The target is a Stress responsive A/B Barrel Domain-containing protein from Oscillatoriales.

Target sequence: MPKIPLTSLGGLLIVAAFKLGQMNPTVAIASNPEPPSPSEPPVHHIVLIKLQPDVTPEEIEQTIEDNRRLISAIPGVLEVSLGPKARDDREVHLKDYDLGLYVKLSNNADLDIYGPHPNHQEFLARNRSKIANIRVIDFYGE

Starting binder sequence: SLERYIEEFEEYLKEKGLEKEENPDLHKLEAALNFSEFLVKKAKKEYPDDPELQAQLIERRDQIKRYLEEKEAEEAAKAAQ

The predicted pose of the binder on its target:
Amino acid sequence: MPKIPLTSLGGLLIVAAFKLGQMNPTVAIASNPEPPSPSEPPVHHIVLIKLQPDVTPEEIEQTIEDNRRLISAIPGVLEVSLGPKARDDREVHLKDYDLGLYVKLSNNADLDIYGPHPNHQEFLARNRSKIANIRVIDFYGE
Amino acid sequence: SLERYIEEFEEYLKEKGLEKEENPDLHKLEAALNFSEFLVKKAKKEYPDDPELQAQLIERRDQIKRYLEEKEAEEAAKAAQ
């Protein structure tokens, strides 16, 4: 079986950097600078995870460690947390989930990086089979 | 920007050892494939008039996809004996 060496993947860098490096001198020449827009506030990314029924405590610990290792290293991630449900004893509590995932991002634009980022994709590749369902909330905060 | 995403992709490939001829972790190959598909989609949307850029990103995605498929078939053949 012929193998494609992963070292052949490096050639993409040269072409894309050349194309992208030619952007944007015209804007600096054409206008007086407008005032910069204020930075957007941080975004809080919350995921409620329902696990498959056969997931073990050891596999949950692996998922928690994967989150700490992979997700914390994504640019713009300020905080990460992942853990089991703390309470569900009130009628207003959501009950049909097993883990809560929290990520604080420096601004809304960083969600655009977070989702496709290879560390996030690696987290999903390692953990997707454990997940039965997710529900997501994204909101601004300070 | 697409340039920033390409920089993150190349750093991922380099730092995770996916450019070596060692037997790479299949999860890392899946992550690389998924991000390369995102790059293709982004290039088609933001640079519709640059077919050379699009074609190069597509070829890179296809190289990763072929490598992942070969590794998955190799693992399946070992498990079936």

All structures and binding outcomes here are computed predictions, and none has been measured in an experiment.

Problem: How does the starting binder fare with Arg4Phe/Pro24Val/Leu53Lys, in helix 1, a loop and helix 3 respectively?

Solution: The calculation disfavors this variant, which has no reliable pose. In the starting binder, which remains the parent, Arg4 grazes target Pro75 and Ile113, Pro24 rests on target Leu6, and Leu53 on target Ala16. A charge beside that alanine may be costly, but no edit can be singled out.

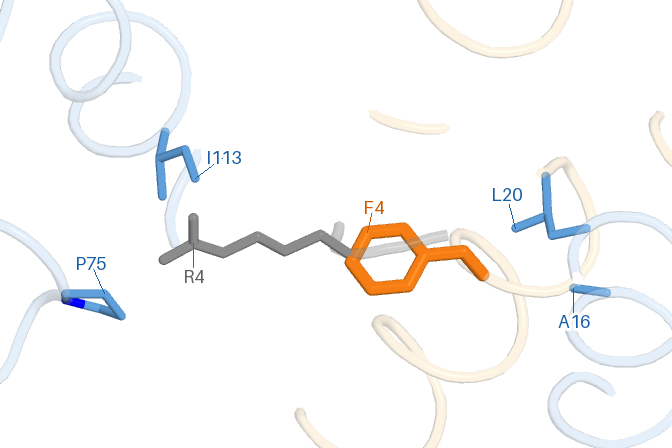
Arg4Phe overlaid on the parent's pose near target Leu20, Pro75 and Ile113, with the old side chain gray, the new one orange and target residues blue. Here and below, any dashes link polar atoms that lie close in one sampled model; a bond that most other predictions lack is treated as absent in the text.

Problem: What follows from Lys20Asp, in the loop after helix 1?

Solution: The variant is predicted to bind far more tightly and becomes the parent. Lys20 only brushes target Thr7, and Asp20 makes no lasting contact. The pose shifts, taking binder Lys16 away from the like-charged target Arg69, but it also brings binder Glu15 and Asp25 near the acidic target Glu122. These mixed changes do not explain the gain.

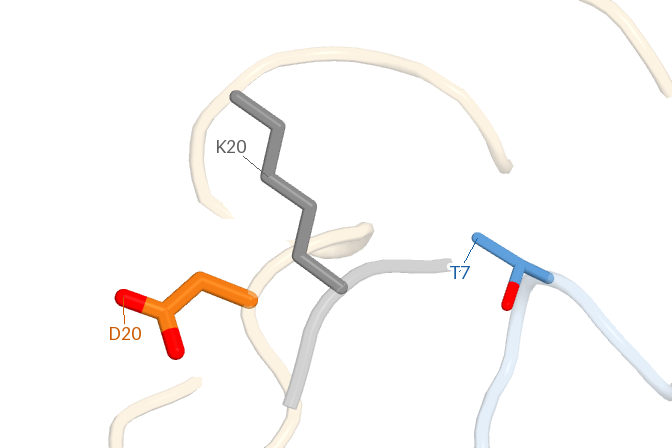
Lys20Asp with target Thr7.

Problem: What is the effect of His27Asp in helix 2?

Solution: It is expected to hurt badly. His27 lies against target Ala125 and Arg126, whereas the variant cannot be placed with confidence. The ring's packing surface probably matters more than any attraction between aspartate and arginine.

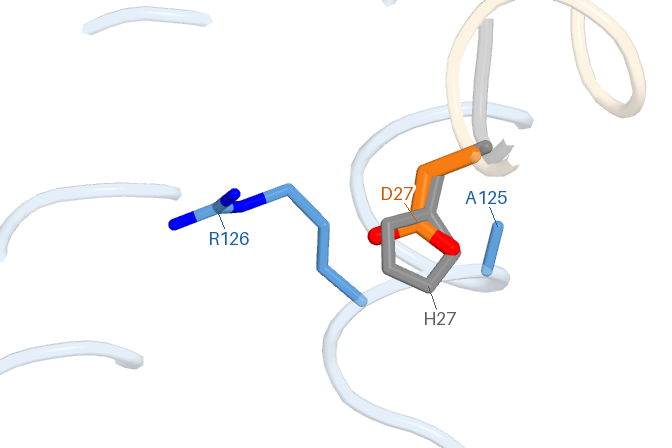
His27Asp with target Ala125 and Arg126.

Problem: How does Asn34Glu, further along helix 2, compare with the parent?

Solution: It is a poorer predicted binder. Asn34 both touches and hydrogen-bonds to target Gln121, while glutamate keeps only the packing. The shorter, neutral amide seems better placed to make that bond.

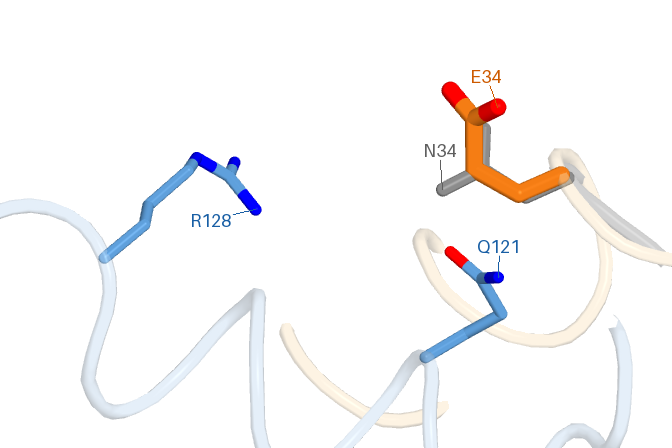
Asn34Glu with target Gln121 and Arg128.

Problem: What happens with the loop edit Glu22Gln?

Solution: The variant is predicted to bind more weakly. Glu22 forms a salt bridge with target Lys3, and neutral glutamine finds no steady partner. Binder Arg60 also loses its hydrogen bond to the backbone of target Leu9. New contacts from binder Glu19 to target Pro5 and Leu6 apparently do not compensate.

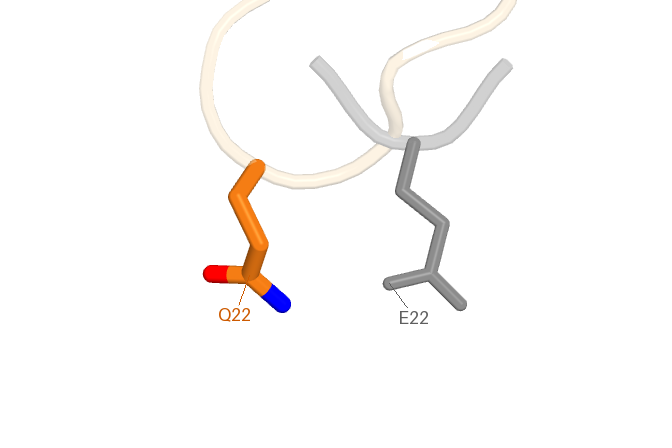
Glu22Gln with the parent overlaid on the new pose, and no target residue near enough to draw.

Problem: What does Tyr5Phe do in helix 1?

Solution: It is predicted to be harmless but no improvement, so the parent stays. Tyr5 sits against target Ile113, and in a shifted pose phenylalanine touches both Ile113 and Pro116. The ring seems sufficient in this parent.

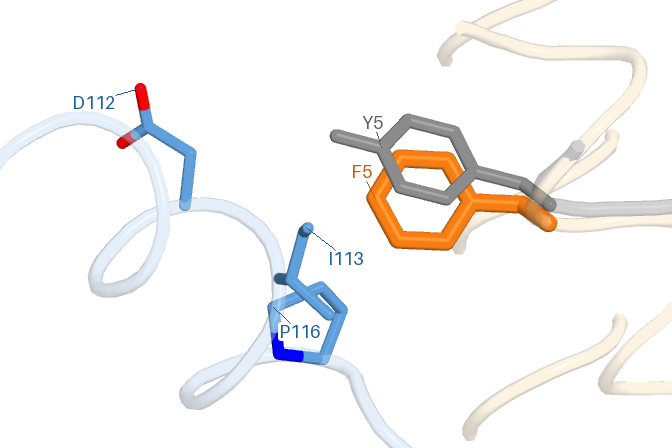
Tyr5Phe with target Asp112, Ile113 and Pro116.

Problem: How is Ala31Leu in helix 2 received?

Solution: The calculation strongly disfavors it. Ala31 nestles against target Gln121 and Glu122, and with leucine no dependable pose emerges. The helices probably approach too closely here for a bulky side chain.

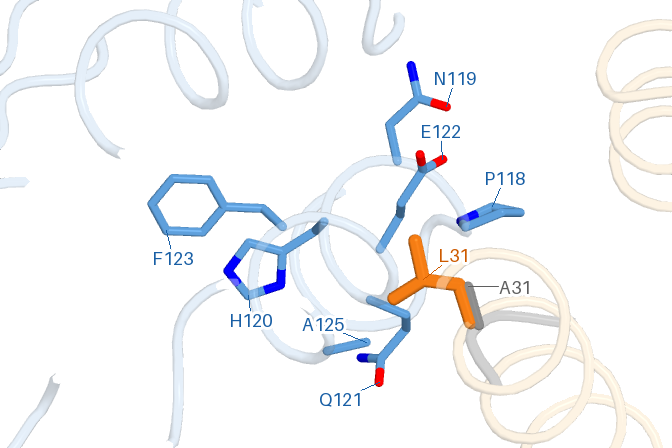
Ala31Leu overlaid on the parent's pose near target Pro118, Gln121, Glu122 and Ala125.

Problem: What comes of Lys28Ser/Phe35Val in helix 2 together with Ile64Phe in helix 3?

Solution: This variant is a better predicted binder and takes over as parent. Ser28 gives up the lysine's salt bridge to target Glu122, which binder Lys16 now pairs with. Val35 touches target Pro118 and Gln121, where phenylalanine touched Pro116 and Pro118. Phe64 reaches target Leu9, while isoleucine had no steady contact. Better nonpolar fit may contribute, but the credit belongs to the set.

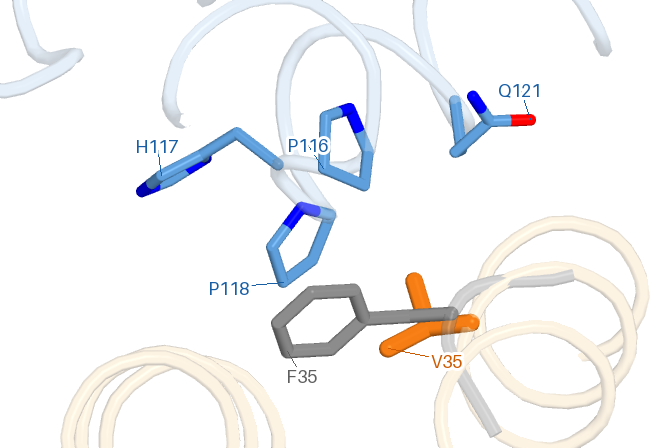
Phe35Val with target Pro116, His117, Pro118 and Gln121.

Problem: How does Glu3Phe, early in helix 1, affect the design?

Solution: The edit is expected to help and is carried into the new parent. Glu3 leans on target Leu20, whereas Phe3 meets target Met23. An aromatic ring plausibly suits this greasy surface better than a carboxylate does. Elsewhere, binder Asp25 gains a salt bridge to target Arg126.

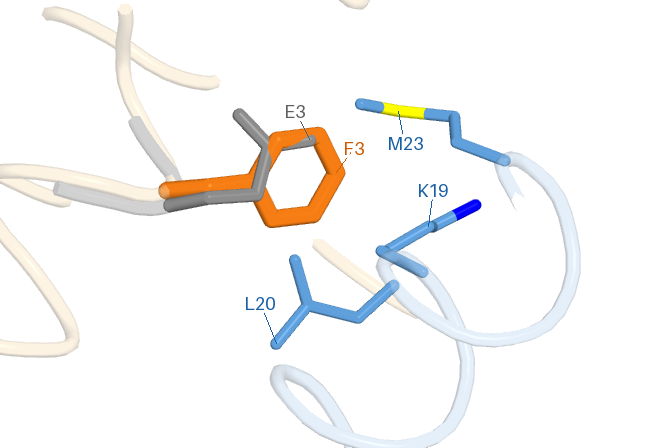
Glu3Phe with target Lys19, Leu20 and Met23.

Problem: What is the result of Tyr5Glu in helix 1?

Solution: The variant is predicted to bind much more weakly. In this parent, Tyr5 covers target Asp112, Ile113 and Pro116 and hydrogen-bonds to the Asp112 backbone. Glutamate merely skims Pro116. Since phenylalanine was tolerated earlier, losing the ring is the likelier cause, perhaps worsened by placing an acid near Asp112.

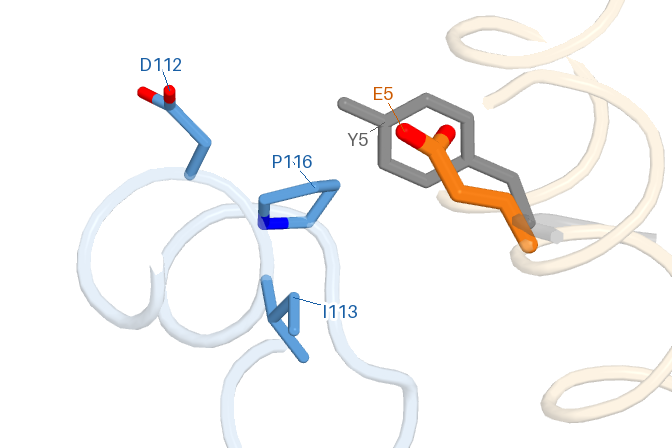
Tyr5Glu with target Asp112, Ile113 and Pro116.

Problem: How does Lys16Met/Leu29Ala/Ala31Leu, spanning helices 1 and 2, perform?

Solution: It is predicted to be very harmful, and no trustworthy pose results. The edits remove Lys16, the partner of target Glu122, trim Leu29, which has no steady target contact, and enlarge Ala31 beside target Gln121 and Glu122. Ala31Leu alone had a similar effect on an earlier parent, so it may account for the loss.

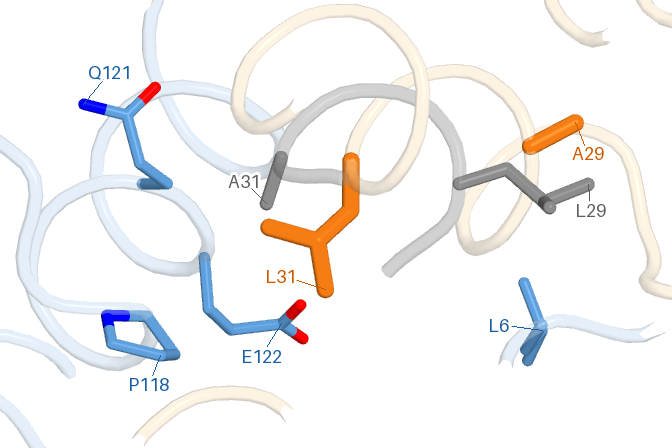
Ala31Leu and Leu29Ala with target Leu6, Pro118, Gln121 and Glu122.

Problem: What do Glu7Tyr/Tyr12Phe in helix 1 and Glu59Asp in helix 3 do together?

Solution: They yield a poorer predicted binder. Phe12 keeps the tyrosine's contact with target Pro118 but cannot hydrogen-bond to target Glu122. Tyr7 adds only a glancing touch on target Leu13, and position 59 has no steady contact with either acid. The missing hydroxyl is a reasonable suspect, though it is not tested alone.

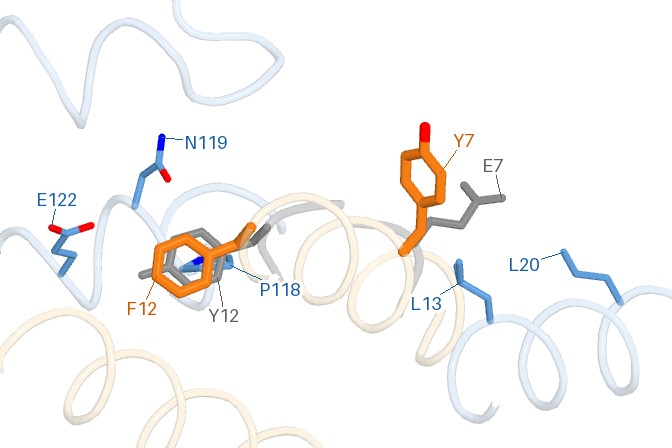
Tyr12Phe and Glu7Tyr with target Leu13, Pro118 and Glu122.

Problem: How does Ser28Ile in helix 2 turn out?

Solution: It is expected to hurt. Serine lightly touches target Glu122 and Arg126, while isoleucine brushes only Glu122, and binder Asp25 loses its salt bridge to Arg126. A branched hydrophobic group may fit poorly among these charges.

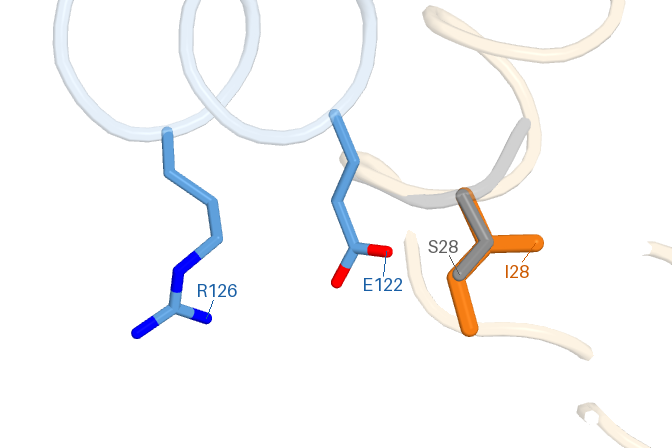
Ser28Ile with target Glu122 and Arg126.

Problem: What does the charge reversal Lys16Glu in helix 1 bring?

Solution: Predicted binding is far weaker. Lys16 pairs with target Glu122 while sitting near the like-charged target Arg69. Glutamate does the opposite, pairing with Arg69 and lying near Glu122, and the bridge from binder Asp25 to target Arg126 also disappears. Complementing Glu122 appears to matter more.

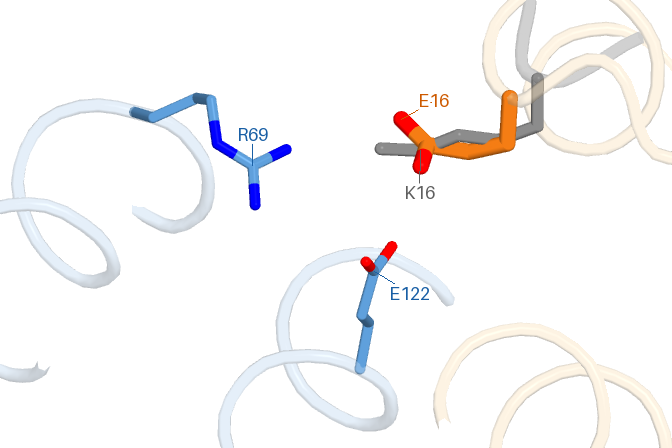
Lys16Glu with target Arg69 and Glu122.

Problem: What is the outcome of Tyr12Thr/Leu13Phe in helix 1 with Leu53Tyr in helix 3?

Solution: The variant is heavily disfavored by the calculation. Thr12 still touches target Pro118 but hydrogen-bonds to target His117 instead of Glu122, and binder Glu8 loses its hold on His117. Phe13 gains packing on target Leu12 and Pro118, and Tyr53 on target Val15 and Lys19, where the leucines contributed little. The added packing may not make up for the disturbed polar contacts, although the edits cannot be separated.

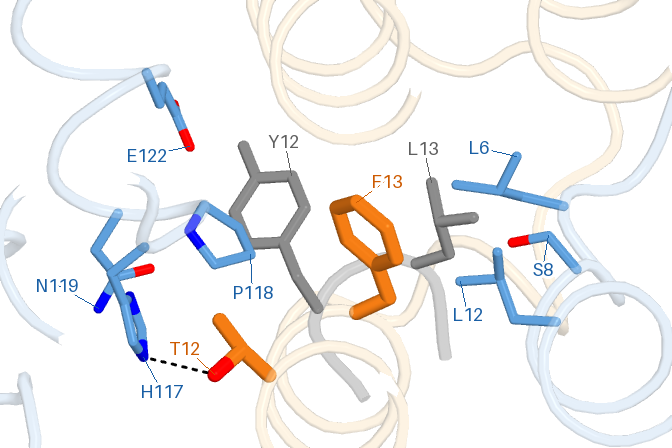
Tyr12Thr and Leu13Phe with target Leu12, His117, Pro118 and Glu122.

Problem: What difference does Glu8Gln make in helix 1?

Solution: It is predicted to be neutral, and the parent is retained. Glu8 rests on target Pro75 and His117 and hydrogen-bonds to the histidine, while glutamine only grazes that area. The bond therefore seems dispensable on its own.

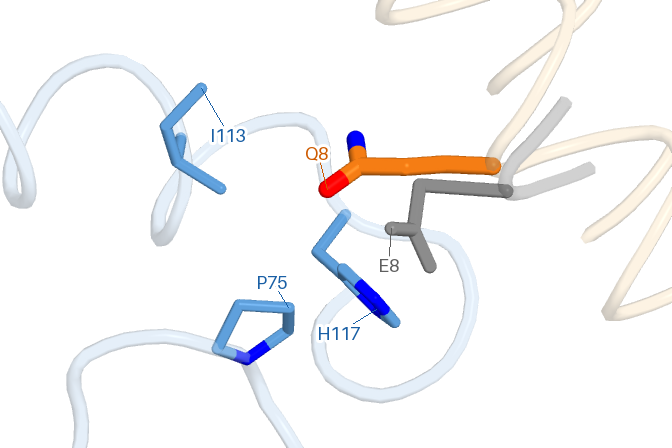
Glu8Gln with target Pro75, Ile113 and His117.

The best design carries Glu3Phe/Lys20Asp/Lys28Ser/Phe35Val/Ile64Phe. It has a confidently modelled interface and is a far better predicted binder than the start.

Final binder sequence: SLFRYIEEFEEYLKEKGLEDEENPDLHSLEAALNVSEFLVKKAKKEYPDDPELQAQLIERRDQFKRYLEEKEAEEAAKAAQ

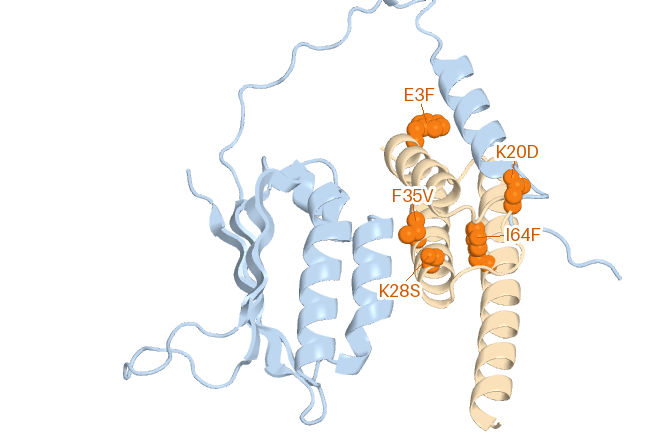
The final complex, with the target pale blue, the binder pale orange and side chains that differ from the start as orange spheres.

The predictions favor a binder that fits closely along the target from Asp112 to Arg126. Binder helix 1 does best with aromatic rings at position 3, on target Met23, and position 5, on target Ile113 and Pro116. Its Tyr12 and Lys16 offer a hydroxyl and a positive charge to target Glu122. In helix 2, the calculation prefers histidine at 27 against target Ala125 and Arg126, a small alanine at 31, and asparagine at 34 to bond with target Gln121. Acidic residues are preferred at loop positions 20 and 22, while Ser28, Val35 and Phe64 are supported as a group.

The predictions argue against acids at binder positions 5, 16, 27 and 34, and against bulky hydrophobic side chains at 28 and 31. They also caution against giving up polar contacts with target Glu122 without a replacement.